Mutating a minibinder against a Chryseobacterium YopX domain protein

An arginine stood out at the binding site of the target, a YopX protein domain-containing protein from Chryseobacterium. Set in a helix amid several lysines, it touched both a strand and the helix of a 72-residue minibinder. Nothing was tested at the bench: all structures and effects on binding described here were predicted by a model.

Target sequence: MRKSDKSIHRICIAKIKRSTMKPYDFKWATFYENNSKILFQHYPFELHDEELIICSIIIDSDNFSILTTRKLITNENGTLHFGSLINAKNQLYGEFKSKDEDFTFGKVELEDGEILKYFIETRRGSMIMVQGVKTSIDIQKRTEKQVEKVANIYNNKIGKLLNDD

Starting binder sequence: MLRIENPRYTLYTEPPNEHGDVYIYVNVAGSPDDWQISLYPRDASDEEVREILEDAQEDAADFAASEERELQ

Backbone model:
């Protein structure tokens, strides 16, 4: 049975938050705890009514990646690519710890064998996109109960207290 | 203080921070730098800590596998 968009969103956000050190003051990368679709209403892609935004890295109008509960979208130098992460595989995580470059690229192999790149902000912000994408892929392989158990520990004890302010 | 070590990766913790969180760090074999891979709250039960550590170990294995592929 397909997992709901709300469940996917919650699980991904929990993973991002437990792998990202505070403060959340990154240059380009953001994760979205609340429904944020209006922020993307003028972007060159369509979203299903139930589809939710998980995270993004937005360098400029021609260079961005956005992860939703249904797809990964990359616009690289104005060229848009996207695809579902169902049955995808992480291929590379890039030089996400780089001290010299402010961004890098991850790569996923889609079900059809095509490679989709995505931007990653390096250093402290890197796990926003890395863990967002990784978790979106991994949730297909694991039972929802197993992944939700860890996410619930977070939401009930840490994330709730630290993020309600 | 926790340490889990094998040929592919090492996971370790530091004492709780000012918010009561225990950070979990990883070093992946072949990678020059450690990074924070997860955390758990100080008041987590032993079972909750075990589950968070299992989740972190699965992630560490995934990052190690990715590093191994890059070297090929």
């Amino acid at each position: 049975m397909r997992k709901s968009d709300k469940s996917i969103h919650r699980i991904c956000i929990a993973k991002i938050k437990r792998s990202t050190m505070k403060p959340y003051d990154f240059k380009w990368a953001t994760f979205y705890e609340n429904n944020s679709k209006i922020l993307f209403q003028h972007y060159p892609f369509e979203l299903h009514d139930e589809e939710l935004i998980i995270c993004s890295i937005i360098i400029d109008s021609d260079n961005f990646s956005i992860l939703t509960t249904r797809k990964l979208i990359t616009n690289e130098n104005g060229t848009l690519h996207f695809g579902s992460l169902i049955n995808a595989k992480n291929q590379l995580y890039g030089e996400f710890k780089s001290k010299d470059e402010d961004f890098t690229f991850g790569k996923v192999e889609l079900e059809d064998g095509e490679i989709l790149k995505y931007f990653i902000e390096t250093r402290r912000g890197s796990m926003i996109m890395v863990q967002g994408v990784k978790t979106s892929i991994d949730i297909q392989k694991r039972t929802e109960k197993q992944v939700e158990k860890v996410a619930n520990i977070y939401n009930n004890k840490i994330g709730k207290l630290l993020n309600d302010d | 203080m926790l340490r889990i070590e094998n040929p592919r990766y090492t996971l370790y913790t530091e004492p709780p921070n000012e918010h009561g969180d225990v950070y979990i760090y990883v070093n992946v074999a072949g990678s020059p730098d450690d990074w924070q891979i997860s955390l758990y709250p100080r008041d987590a039960s032993d079972e909750e800590v075990r589950e968070i550590l299992e989740d972190a170990q699965e992630d560490a294995a995934d990052f190690a596998a990715s590093e191994e592929r890059e070297l090929q």

That arginine was Arg18. The binder's fourth strand lay against it, while binder Trp35 rested on target Phe96 and Lys97. The binder's helix presented acidic side chains to the target's lysines and arginines, and placed Phe63 against target Tyr93, Met127 and Val130. Each mutant carried one mutation and was compared with the template, meaning the best design up to that point.

Mutant 1. E48I, in the binder's helix, scored about level with the template. Glu48 had packed on target Ile153 and formed a salt bridge with Lys157, whereas the isoleucine packed on target Ile158. New nonpolar contact may have offset the lost charge pair. The starting design remained the template.

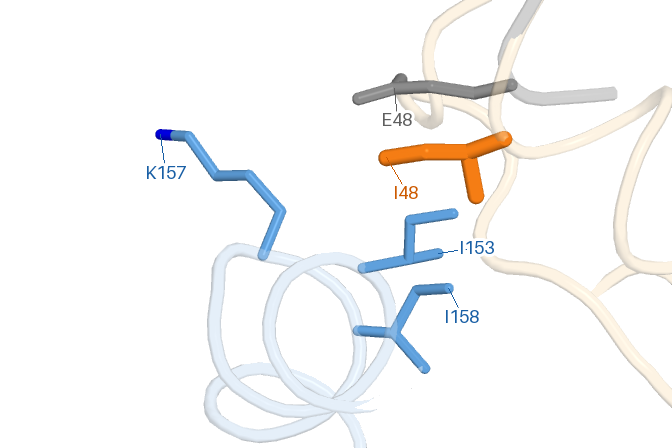
E48I with target Ile153, Lys157 and Ile158, showing the old side chain in gray, the new one in orange and target residues in blue. Only one of the repeated predictions is pictured each time, with dashes for its possible hydrogen bonds; some don't hold up in repeat predictions, and the text doesn't count them.

Mutant 2. D55K, further along the helix, underperformed in silico and was dropped. Asp55 had paired with target Arg18 and packed on Val150. The lysine found a salt bridge with target Asp138, but gave up Arg18 and sat close to target Lys15. A positive charge probably fitted poorly among these basic residues.

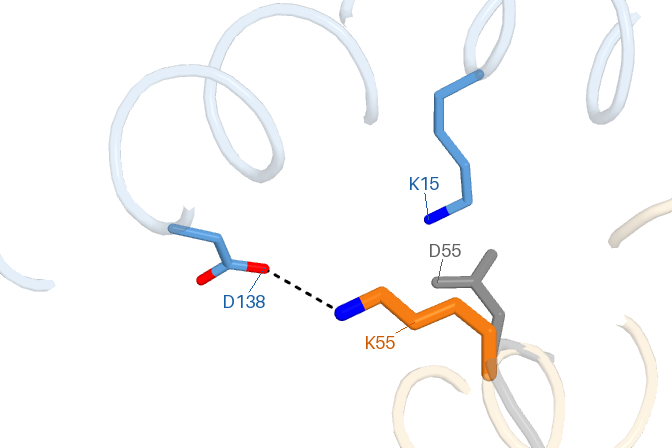
D55K with target Lys15 and Asp138, the old binder overlaid on the new pose.

Mutant 3. R69K, near the end of the helix, made no clear difference to the score. Arg69 had donated a hydrogen bond to the backbone of target Asn90, while the shorter lysine only grazed Gln91. That bond appeared to contribute little, and the template stayed as it was.

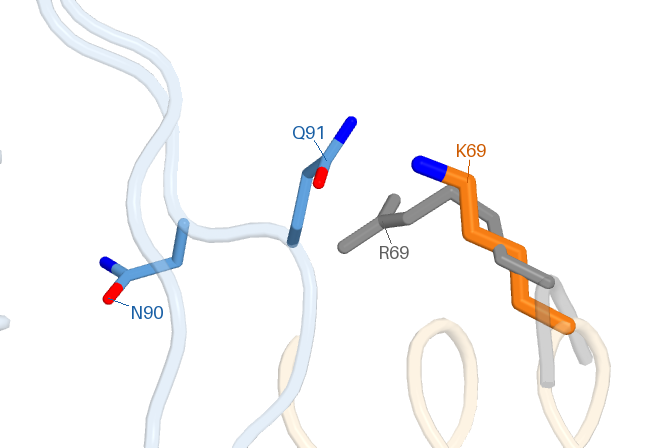
R69K with target Asn90 and Gln91.

Mutant 4. D33L, in a binder loop, performed much like the template and was not kept. Asp33 had lain against target Lys97 and made a salt bridge with Lys99. Leucine packed on Lys99 instead. A lysine offers a hydrocarbon stem as well as a charged tip, and either seemed an acceptable partner here.

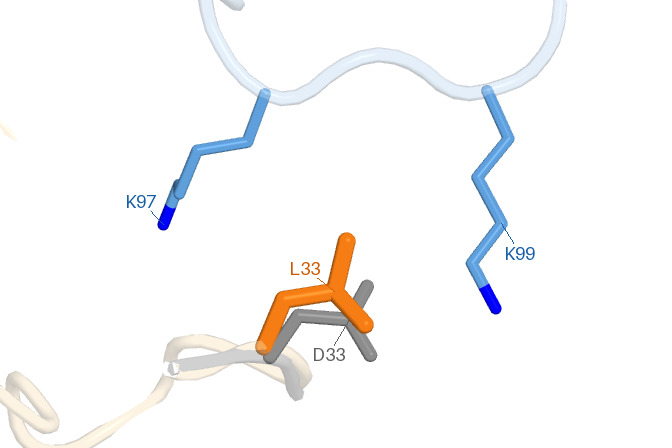
D33L with target Lys97 and Lys99, the old binder overlaid on the new pose.

Mutant 5. L39K, on the fourth strand, outperformed the template in silico. Leu39 had packed on target Arg18 and Ile158, with a main-chain hydrogen bond to Arg18. Lysine preserved both interactions with Arg18, traded Ile158 for packing on target Tyr154, and hydrogen-bonded to that tyrosine through its own backbone. No salt bridge appeared, so the gain may have come from a flexible chain fitting against Arg18 and Tyr154. This mutant became the template.

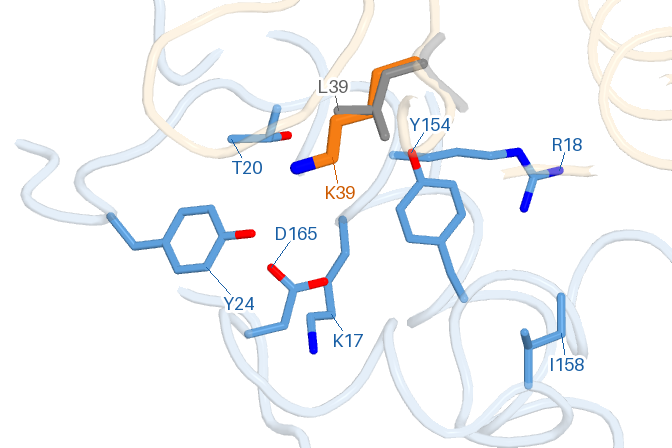
L39K with nearby target residues, including Arg18, Tyr154 and Ile158.

Mutant 6. K39R, at the same strand position, was on a par with the new template. Arginine retained the packing and main-chain bond with target Arg18. It let go of Tyr154, but hydrogen-bonded to target Tyr24 and the backbone of Lys17, which plausibly compensated. Lys39 was retained.

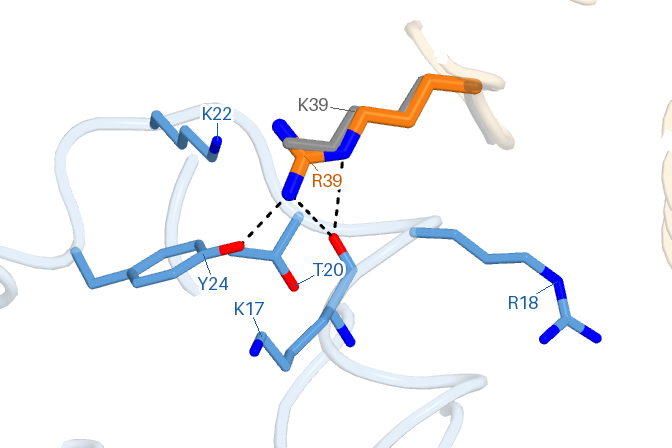
K39R with target residues including Lys17, Arg18 and Tyr24, the old binder overlaid on the new pose.

Mutant 7. D59G, in the middle of the helix, was inferior by the score. Asp59 had formed salt bridges with target Lys15 and Lys134 and a hydrogen bond with Gln131, despite lying near the like-charged Asp138. Glycine left only a faint contact with Lys134. Losing this polar network was the likely cost, though glycine also tends to destabilize helices. Asp59 stayed.

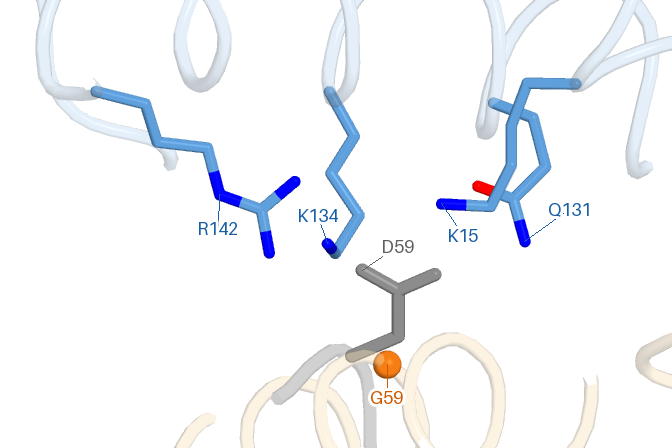
D59G with target Lys15, Gln131, Lys134 and Arg142.

Mutant 8. With I52V, also in the helix, the design underperformed in silico. Ile52 had packed on target Ile153. Valine, shorter by a methylene, lost that contact and merely brushed Arg18. The isoleucine's reach seemed to matter for this nonpolar pairing, and it was kept.

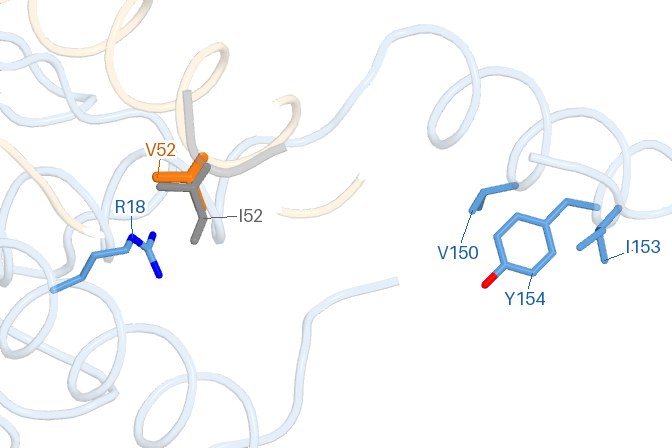
I52V with target Arg18, Val150, Ile153 and Tyr154.

Mutant 9. E48K, a charge reversal one turn earlier, proved inferior by the score and was discarded. In this template Glu48 packed on target Ile153. The lysine made no stable contact with the target, and the binder shifted its pose. Since isoleucine had been tolerated here, lost packing or an added positive charge was a likelier cause than the absence of the acid.

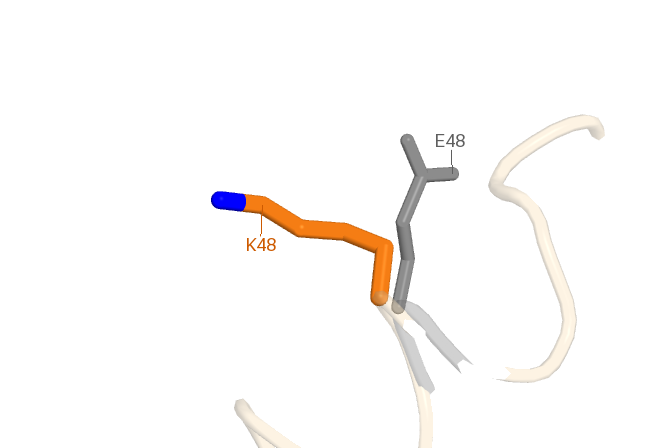
E48K, the old binder overlaid on the new pose, with no target residue near enough to be drawn.

Mutant 10. K39F, on the fourth strand, underperformed in silico by a wide margin. Phenylalanine packed on target Arg18 and Tyr154, as lysine had, and added Ile158 and Leu162. However, the main-chain hydrogen bond to Arg18, which leucine, lysine and arginine had all made, disappeared. Binder Tyr23 also lost its contact with target Met21. The rigid ring may have pushed the strand out of place, at a cost that extra packing could not repay. The template was unchanged.

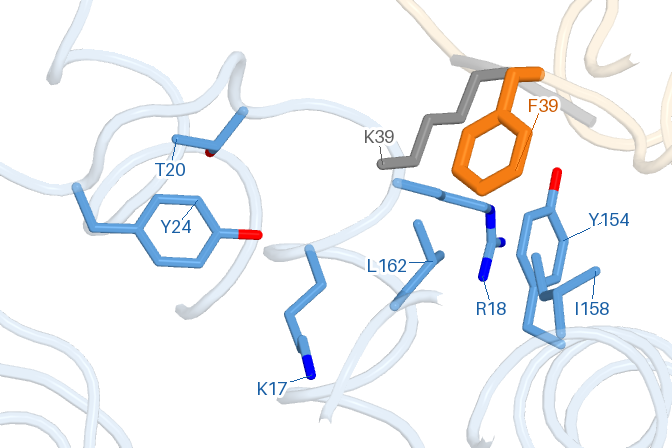
K39F with nearby target residues, including Arg18, Tyr154, Ile158 and Leu162.

Mutant 11. D55E, in the helix, was superior by the score. In this template Asp55 had salt bridges with target Lys15, Arg18 and Arg142 and packed on Val150. Glutamate kept the bridges to Lys15 and Arg18 and packed on Lys15, giving up the other contacts. Elsewhere, binder Asp21 settled against target Tyr154 and binder Pro41 against Ile153. The longer acid may have let the binder seat better, and glutamate also suits a helix better than aspartate does. The template now carried both L39K and D55E.

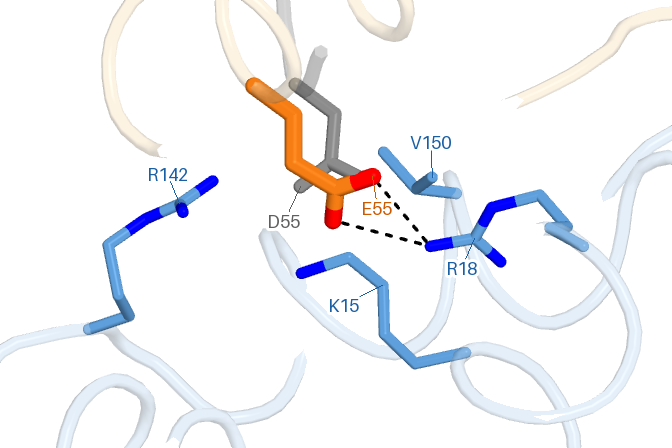
D55E with target Lys15, Arg18, Arg142 and Val150.

Mutant 12. S38L, on the fourth strand, underperformed this template in silico. Ser38 had scarcely reached target Arg18, whereas leucine packed on Lys15, Arg18 and Ser19. Meanwhile, binder Asp21 stopped packing on target Tyr154. The contacts did not clearly explain the result, although a bulky group may have crowded the charged cluster. Ser38 stayed.

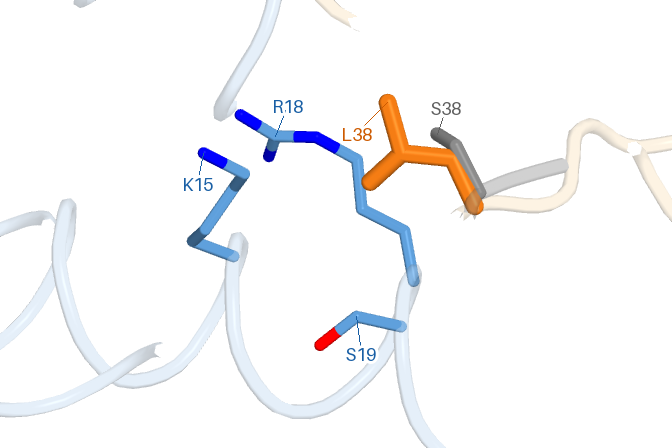
S38L with target Lys15, Arg18 and Ser19.

Mutant 13. E55W, in the helix, roughly tied with the template. Tryptophan gave up the glutamate's salt bridges to target Lys15 and Arg18, but spread across Lys15, Thr135, Ile139, Arg142 and Val147. Binder Glu51 lost its bridge to target Lys149 and, along with binder Ile52, packed on Val150. Broad packing apparently made up for the missing charge pairs. Glu55 was retained.

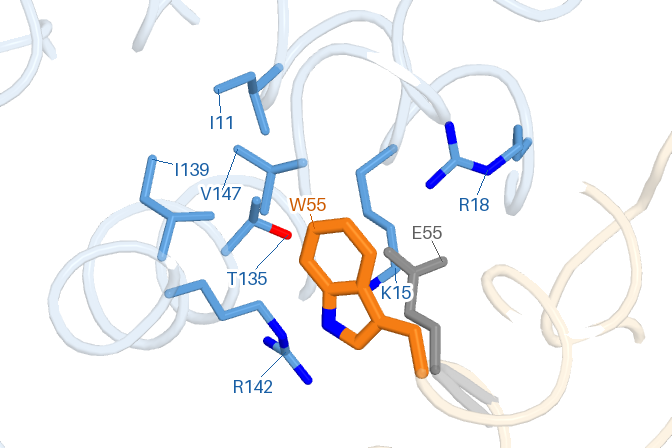
E55W with nearby target residues, including Lys15, Thr135, Ile139, Arg142 and Val147.

Mutant 14. Y25F, on the third strand, left the score essentially unchanged and was not adopted. Tyr25 had only skimmed target Met21, and phenylalanine made no lasting contact. At this fringe of the interface the hydroxyl seemed dispensable.

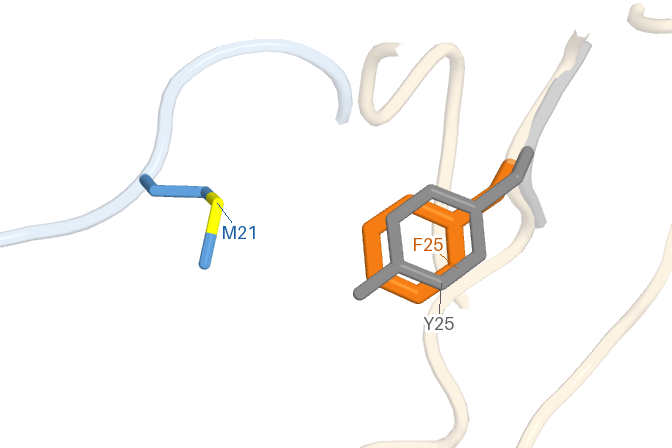
Y25F with target Met21.

Mutant 15. I52T, in the helix, was inferior to the template by the score. Threonine exchanged the packing on target Ile153 for a hydrogen bond to Tyr154, while binder Asp21 and Lys39 lost their packing on that tyrosine. As with valine, a smaller side chain failed to reach Ile153, and the new polar bond apparently did not make up for it. Ile52 stayed.

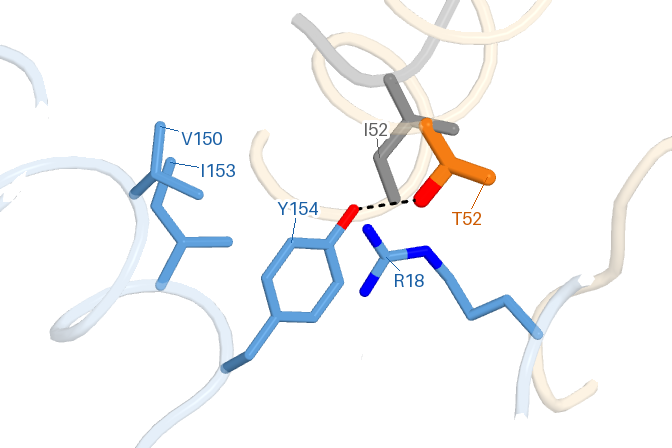
I52T with target Arg18, Val150, Ile153 and Tyr154.

Mutant 16. E70D, at the end of the helix, underperformed in silico and was set aside. Glu70 had packed on target Leu92. The shorter aspartate lost that contact and lay near target Glu95, and binder Ser66 lost its hydrogen bond to the backbone of target Tyr93. Repulsion between the acids may have been responsible.

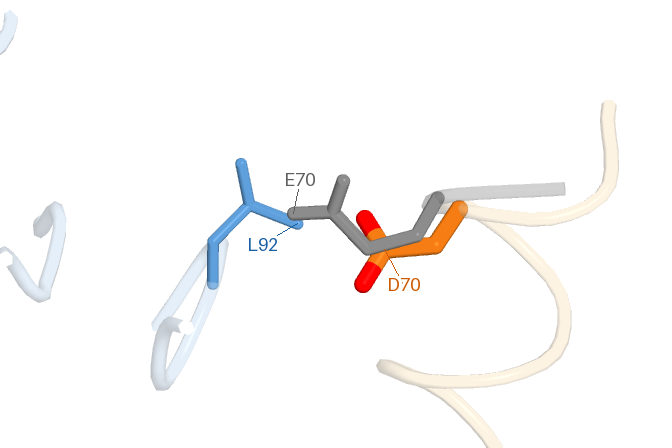
E70D with target Leu92.

Mutant 17. E55M, in the helix, came out inferior by the score, so Glu55 stayed. Methionine packed on target Lys15 and Val150 but could not form the salt bridges to Lys15 and Arg18. Binder Tyr40 also lost its backbone hydrogen bond to target Tyr154, but the same had happened with tryptophan at no net cost. More probably, methionine offered neither the acid's charge nor the indole's broad surface.

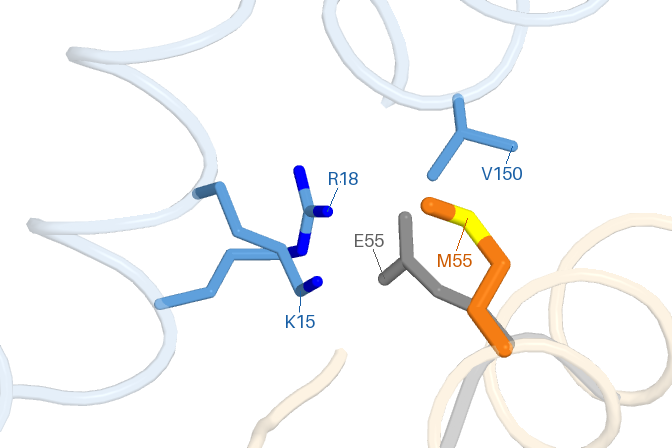
E55M with target Lys15, Arg18 and Val150.

Mutant 18. E70A, at the end of the helix, scored about the same as the template and was not carried forward. Alanine hardly touched target Leu92, on which Glu70 had packed. That packing therefore seemed to be worth little, which supported the idea that aspartate had suffered from a misplaced charge.

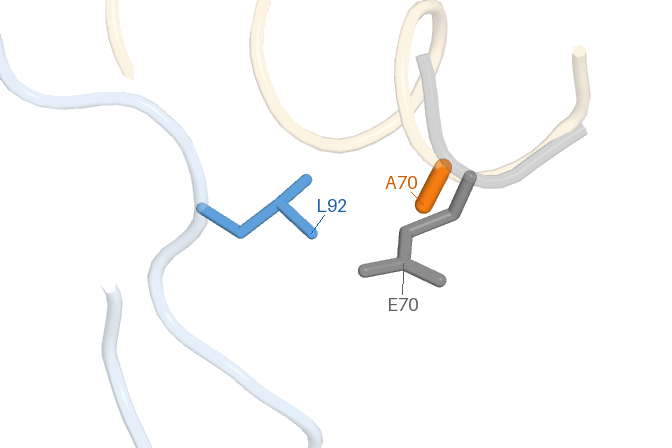
E70A with target Leu92.

The best design overall was the template carrying L39K and D55E. It was far superior to the starting design by the score, and its interface was predicted with confidence.

Final binder sequence: MLRIENPRYTLYTEPPNEHGDVYIYVNVAGSPDDWQISKYPRDASDEEVREILEEAQEDAADFAASEERELQ

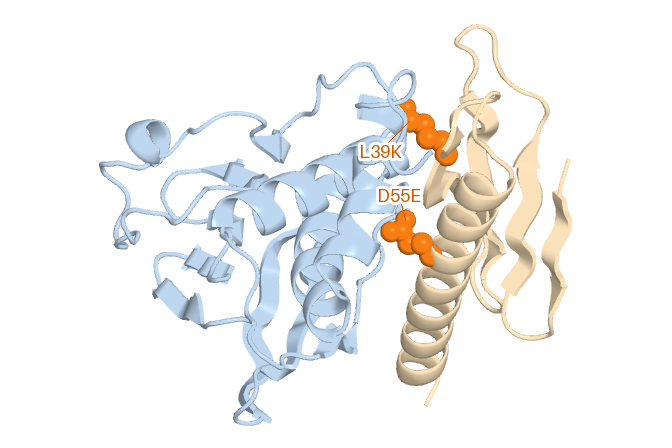
The final complex, with the target in pale blue, the binder in pale orange and the side chains that differ from the start as orange spheres.

The predictions favored a binder that met the target's basic cluster with acids from its helix. Glu55 paired with target Lys15 and Arg18, and Asp59 with target Lys15 and Lys134. At binder position 55, glutamate was preferred to aspartate, and only the broad ring of tryptophan matched it. Position 52 called for a nonpolar side chain long enough to reach target Ile153. On the strand, position 39 did best with lysine or arginine, both long, flexible and able to lie along target Arg18. Binder Trp35 and Phe63 supplied aromatic packing around target Phe96, but were never mutated, so their worth remained untested.

Binder positions 25, 33 and 69 tolerated the substitutions tried, as did position 48 with isoleucine and position 70 with alanine. The predictions disfavored lysine at 48 or 55, methionine at 55, glycine at 59, smaller residues at 52, leucine at 38 and aspartate at 70. Above all they disfavored phenylalanine at 39, where added contact with the target came with a large loss in predicted binding.